The surface covered by this binder combines one face of a helix with the loops and strand residues beside it, and presents hydrophobic side chains, charged groups and exposed backbone. It belongs to a methylated-DNA--[protein]-cysteine S-methyltransferase from Alphaproteobacteria, and the binder is a 122-residue nanobody (VHH). All structures and binding effects described here are computed, and none has been measured.

Target sequence: MNTIYNNTCIVKTKIGNFLIEIKNNKISKIFPTNTNETLPVKVAVFRLVKKEINFFLEGKITDFSFSTLLEGTNFQKKVWAIIKKIKYGKTSSYLDIANKINSSPRAVGRACSKNKCLFIVPCHRVIYSNGSIGEYVLGNNIKRYLLKMEKN

Starting binder sequence: QVQLVESGGGLVQAGGSLRLSCAASGLTVSTYTMGWFRQAPGKEREFVAAILRNGVTGYADSVKGRFTISRDNSKNTQYLQMNSLKPEDTAVYYCAAAKEFLGTDVSSYDYWGQGTQVTVSS

The two are predicted to dock like this:
Amino acid sequence: MNTIYNNTCIVKTKIGNFLIEIKNNKISKIFPTNTNETLPVKVAVFRLVKKEINFFLEGKITDFSFSTLLEGTNFQKKVWAIIKKIKYGKTSSYLDIANKINSSPRAVGRACSKNKCLFIVPCHRVIYSNGSIGEYVLGNNIKRYLLKMEKN
Amino acid sequence: QVQLVESGGGLVQAGGSLRLSCAASGLTVSTYTMGWFRQAPGKEREFVAAILRNGVTGYADSVKGRFTISRDNSKNTQYLQMNSLKPEDTAVYYCAAAKEFLGTDVSSYDYWGQGTQVTVSS
């Protein structure tokens, strides 16, 4: 299944560096890293992924064209599937998601913190029901930026 | 049911231009990743360009700056504008489409046209 060492790269964005992992022509990770960019410019698929991420962060696209391969517990995958349906510019609450799967907001929040495929699984769109933004894998400043960007 | 039909190929002098078209039926070009591949004699089919369903475009290094992919959703057609053509651009050009996968290898695409010949003479 994973026989090729060149199925990953690190891309630089305006908000930091990200590891991109592709398995079976699906994105399995978009995940922050402190490691320097190693994007091989000759690999066009990684250039397309980098371009889509940068266009998203610039507010130029509202949807990603890539399929994902999400790896995690059955509970995590249920949460992430609901989160993937939250449209650009919209939000859902931890409570609303928890109610859909007969769980708790705390358990939903923990699944959000384990999101391995940032932006495409838009956990930044999950907030508290009272309107406060909650925590985010990339920190609250970036979460505020993304939420404000999507409203414009 | 899905059909991709390329046109616009031909013979052209080096430095010239051609515009390839790919008319689609049985799918909607705006909801698919649309691509162009080419195959020179004795070579493997190679990626040329793609336009993703969200409008993002990508190109092989050998054609970047010279070729432009686009689509016209009202005509359900994608295009490849090829400028500053070189003899090494001589190949059969194939239109391709993929619904759920992004990739630049042949295995990532579900539907293929029959191809159109482009010959660049010096």

Residues are numbered sequentially along each chain, not by an antibody scheme. At the outset, the binder's CDR2 lies across the target helix from R47 to F55 and reaches the target loop at D63 to S65. CDR3 meets target N25, A44, V45, F66 and S67, while framework residues contact target A44 and R47. Each trial makes replacements in the best design so far, called the reference, and is compared with it.

In trial 1, L52P is expected to strengthen the complex. The CDR2 leucine packs against target E52 and S65, and proline retains only the S65 contact. Elsewhere, binder V56 gains contact with target I61, and binder L102 with target I27. The smaller, more rigid residue may allow the surrounding loops to settle more closely on the target. L52P is carried into the reference.

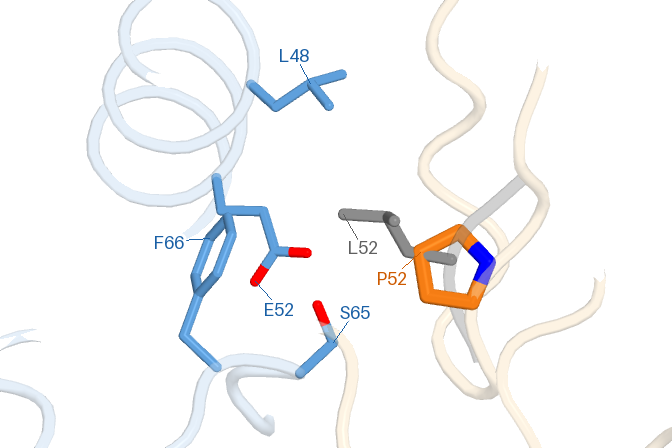
Close-up of L52P with target L48, E52, S65 and F66, showing the old side chain in gray, the new one in orange and the target's residues in blue. Here and below, any dashes link polar atoms that lie close in one sampled model; some don't hold up in repeat predictions, and the text doesn't count them.

In trial 2, N54R/S108N is predicted to bind far worse than the reference. Binder N54, in CDR2, hydrogen-bonds to target E52 and the backbone of target D63, while binder S108, in CDR3, only grazes target N25. The variant cannot be placed reliably on the target, so its contacts are unknown. Arginine might seem suited to these acidic neighbors, but it may be too long for the site. Either replacement could be responsible, and neither is kept.

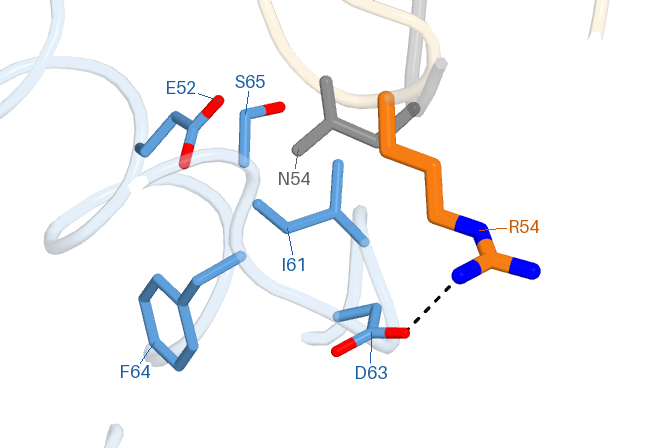
Close-up of N54R with target E52, I61, D63, F64 and S65.

In trial 3, there is reason to expect that N54I weakens binding. Isoleucine packs against target E52 and F64, but its side chain cannot form the hydrogen bonds of asparagine. Binder P52 also loses contact with target S65, and binder L102 with target I27 and F66. This single replacement suggests that hydrophobic packing is a poor substitute for polar contacts at binder position 54. The reference keeps N54.

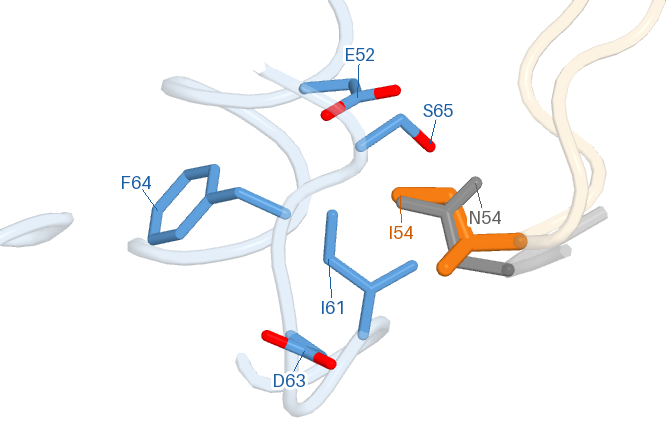
Close-up of N54I with target E52, I61, D63, F64 and S65.

In trial 4, P52I/S108D greatly weakens predicted binding. In the reference, binder P52 rests against target S65 and binder S108 lies at the edge of target N25. No dependable binding arrangement emerges for the variant. Isoleucine restores bulk to CDR2 and aspartate adds a charge to CDR3, but their effects cannot be separated. Both are discarded.

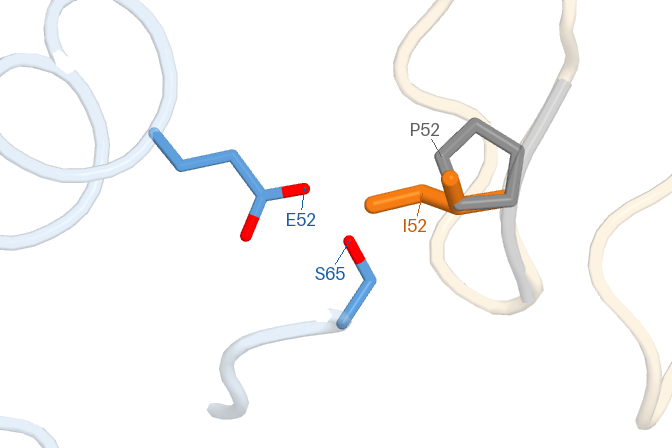
Close-up of P52I with target E52 and S65, with the variant superimposed on the earlier design's pose.

In trial 5, introducing Y59Q/D105Y is predicted to weaken binding. Binder Y59, in CDR2, forms a backbone hydrogen bond to target R47, whereas glutamine makes no persistent contact with the target. In CDR3, D105 forms a salt bridge with target K42, and tyrosine instead packs against target N25. The new packing apparently does not compensate for the lost polar interactions, although the cost of each loss is unresolved. The reference is unchanged.

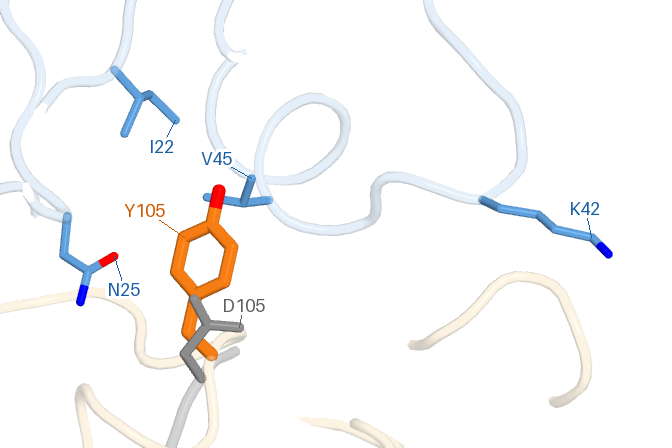
Close-up of D105Y with target I22, N25, K42 and V45.

In trial 6, T57P/Y59H appears in the model to leave the binder worse at binding the target. Proline preserves the backbone hydrogen bond from binder position 57 to target K51. Histidine at 59, however, only brushes target R47, and the backbone hydrogen bond made by tyrosine disappears. As both glutamine and histidine lose this bond, the tyrosine side chain may help position the backbone, though an effect of the proline cannot be excluded. Neither replacement is retained.

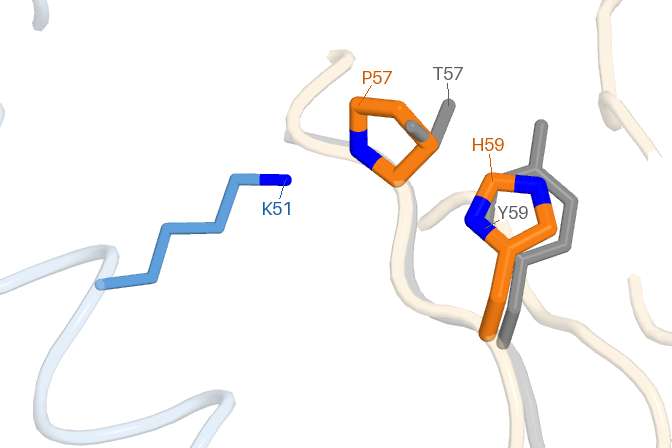
Close-up of T57P/Y59H with target K51.

In trial 7, G103N/S108D is expected to weaken the complex severely. Binder G103 has no stable target contact and S108 only a marginal one with target N25, yet the variant's position on the target becomes uncertain. These contacts do not explain the result. Glycine may permit a CDR3 conformation that asparagine disfavors, or the fault may lie with S108D, which also occurs in trial 4. The pair is set aside.

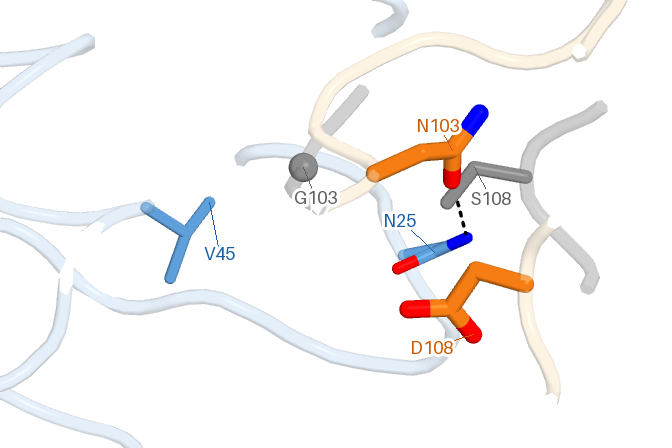
Close-up of G103N/S108D with target N25 and V45.

In trial 8, R53L/L102M is computed to bind far worse than the reference. Binder R53, in CDR2, forms a salt bridge with target D63 and a hydrogen bond to the backbone of target F64. Binder L102, in CDR3, packs against target N25, I27 and F66. The variant has no well-defined placement. A leucine side chain can make neither of the arginine's polar interactions, and flexible methionine may fit the CDR3 site less well, so both loops could be affected. The reference stands.

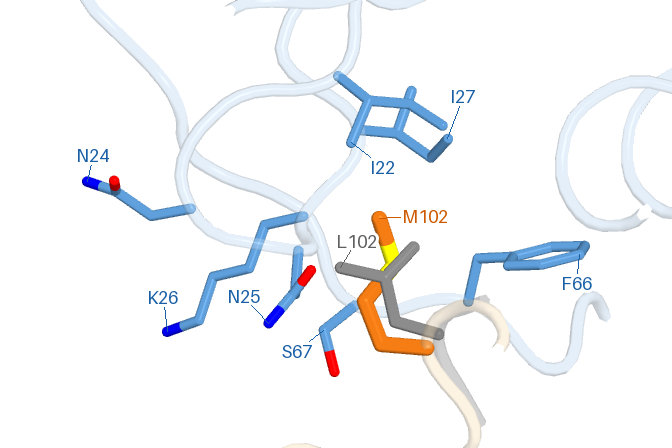
Close-up of L102M with target I22, N24, N25, K26, I27, F66 and S67.

In trial 9, there is reason to expect much weaker binding from R53M/V56I. Methionine approaches the length of binder R53 but lacks the charge that pairs with target D63. Binder V56 sits against target K51, E52, F55 and I61, where even an added methylene group could cause crowding. The model finds no convincing complex. Loss of the arginine is shared with trial 8 and is a plausible cause, but is not isolated in either case. Neither replacement is adopted.

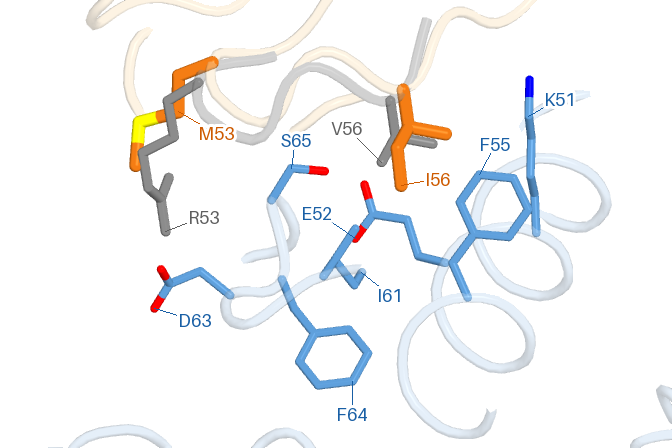
Close-up of R53M/V56I with target K51, E52, F55, I61, D63, F64 and S65.

In trial 10, V56Y/L102V sharply reduces predicted binding. The pair alters hydrophobic contacts in both loops, and the variant again cannot be positioned with confidence. Tyrosine may be too large for the space that binder V56 occupies against the target helix. Valine may be too short to reach target I27 and F66 as binder L102 does. Either mismatch could account for the result, and the reference keeps both original residues.

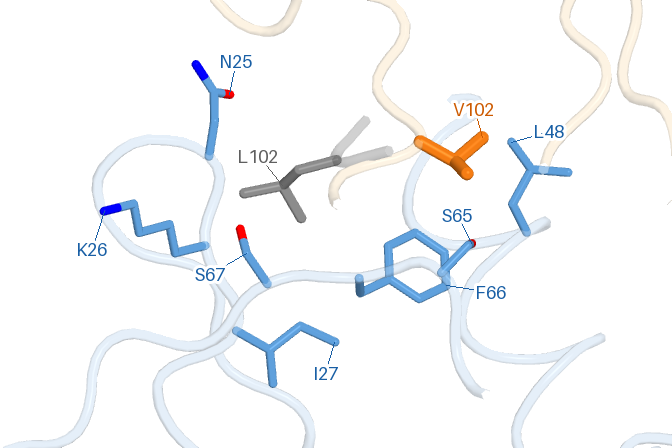
Close-up of L102V with target N25, K26, I27, L48, S65, F66 and S67.

In trial 11, introducing E100R is predicted to weaken binding. The CDR3 glutamate makes only slight contact with target S67, whereas arginine packs against it. More contact therefore does not ensure a better prediction, and the contacts alone do not explain the decline. The negative charge may be useful near this lysine-rich target, or glutamate may support the shape of the loop. E100 is retained.

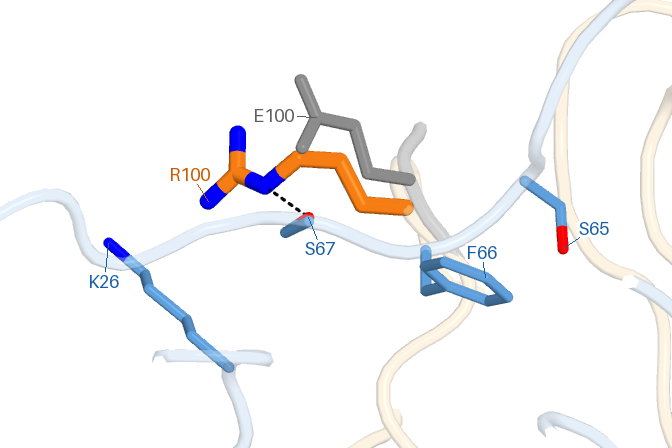
Close-up of E100R with target K26, S65, F66 and S67.

In trial 12, N54H/D105E appears in the model to leave the binder better at binding the target. Histidine preserves the hydrogen bond to the backbone of target D63, adds one to its side chain, and packs against target E52, I61 and D63. The hydrogen bond to target E52 is lost, as are the contacts of binder P52 with target S65 and binder V56 with target I61. Binder E105 gives up the salt bridge to target K42 and only skims target N25, which suggests that this bridge is dispensable. A ring that both packs and hydrogen-bonds is the likelier source of the gain, although H54 is not tested alone. Both replacements enter the reference.

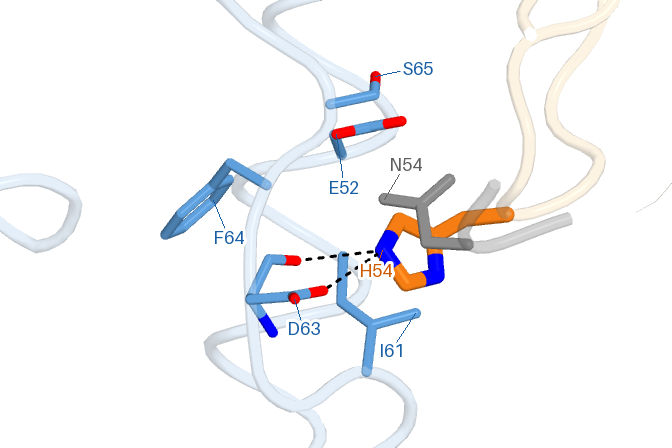
Close-up of N54H with target E52, I61, D63, F64 and S65.

In trial 13, E100F/T104P is expected to weaken the complex greatly. In the current reference, binder E100 packs against target S67, and binder T104 against target A44 and V45 on the helix. The variant yields no trustworthy arrangement. Phenylalanine removes the negative charge, while proline restricts the backbone and might distort CDR3 where it meets the helix. Their contributions are not separable, and both are dropped.

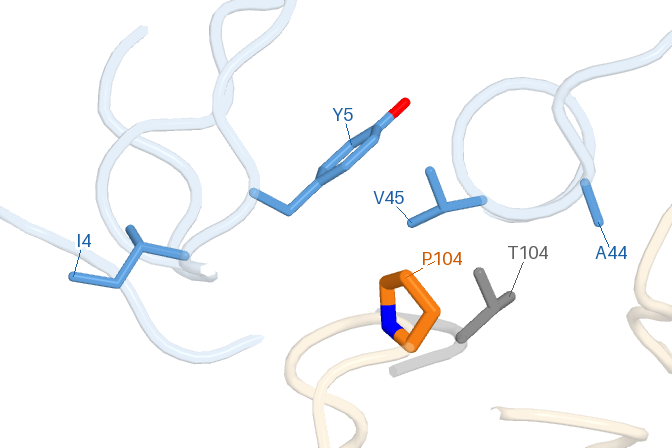
Close-up of T104P with target I4, Y5, A44 and V45.

In trial 14, P52T/S108A is predicted to bind better than the reference. Binder P52 by now rests on target L48. Threonine instead packs against target E52 and hydrogen-bonds to it, supplying a polar partner that this glutamate lost in trial 12. Alanine at binder position 108 turns a glancing contact with target N25 into packing. Both contacts may contribute, and the results are consistent with a preference for compact residues at these positions. The pair is carried forward.

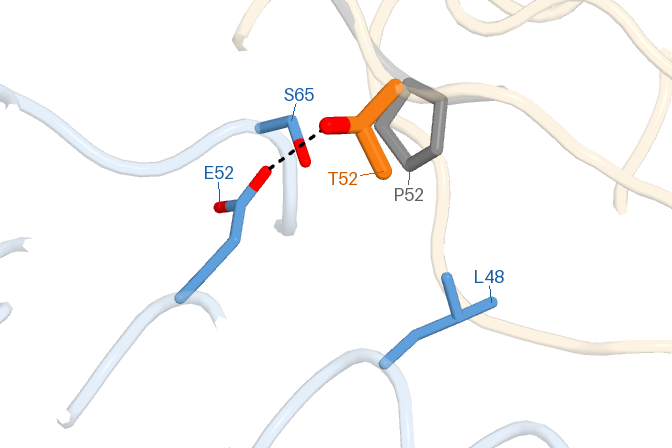
Close-up of P52T with target L48, E52 and S65.

In trial 15, there is reason to expect that A50E/E100S makes binding much weaker. Binder A50, in CDR2, is only just in contact with target L48, and glutamate packs against that leucine, placing a charge on a hydrophobic surface. Serine at binder position 100 loses most of the contact with target S67, while binder T52 gains contact with target S65. Partial burial of the new charge may be costly, but removal of E100 may also matter, given trials 11 and 13. The reference is unchanged.

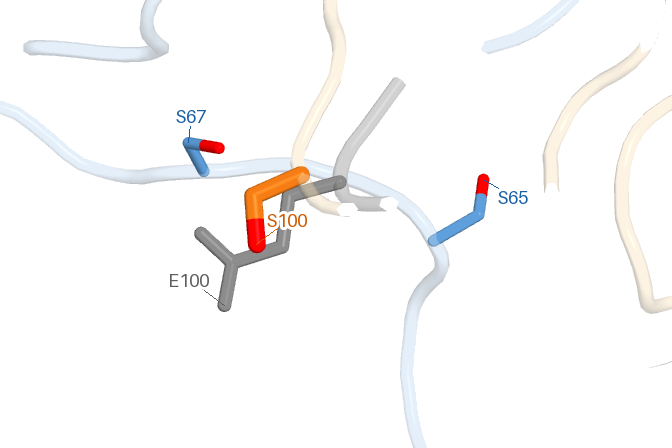
Close-up of E100S with target S65 and S67.

The best design overall is that of trial 14, which differs from the start by L52T/N54H/D105E/S108A. It is predicted to bind far better than the starting nanobody, and its interface is modelled with confidence.

Final binder sequence: QVQLVESGGGLVQAGGSLRLSCAASGLTVSTYTMGWFRQAPGKEREFVAAITRHGVTGYADSVKGRFTISRDNSKNTQYLQMNSLKPEDTAVYYCAAAKEFLGTEVSAYDYWGQGTQVTVSS

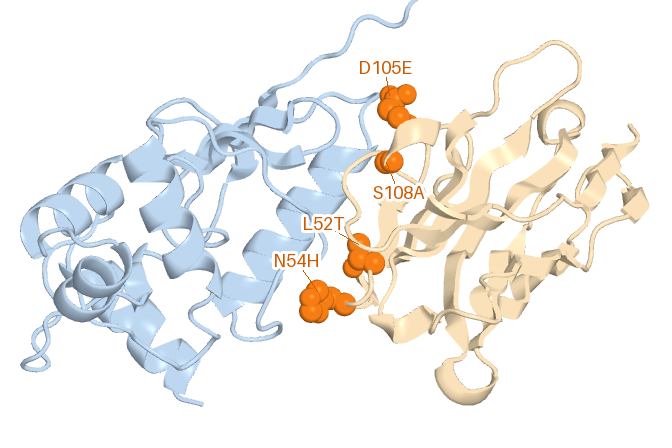
The whole final complex, with the target in pale blue, the binder in pale orange and the side chains that differ from the start as orange spheres.

For this target, the predictions favor a CDR2 that supplies polar partners to the acidic residues E52 and D63. In the binder, this means a compact residue at 52, preferably threonine for its hydrogen bond to target E52, arginine at 53 for the salt bridge to target D63, and a residue such as histidine at 54 that both packs and hydrogen-bonds. Along the helix, binder V56 provides a small hydrophobic contact with target L48, K51, E52 and F55. Binder T57 and Y59 make backbone hydrogen bonds to target K51 and R47. In the framework, binder F47 packs on target A44, and binder D61 pairs with target R47 despite the like charge of binder K64 nearby.

In CDR3, the favored design places binder L102 among target I22, N25, K26, I27, V45 and F66, with binder F101 against target L48 and binder T104 against target A44 and V45. It keeps glutamate at 100 and glycine at 103, and presents S107 and a small A108 to target N25.

The clearest replacements to avoid are isoleucine at binder position 54 and arginine at 100, each predicted to weaken binding on its own. The predictions also disfavor hydrophobic residues at 53, arginine at 54, larger residues at 56, replacement of Y59 or L102, glutamate at 50, proline at 104, and asparagine or aspartate at 108. These cautions come from paired replacements and are less certain for any one position.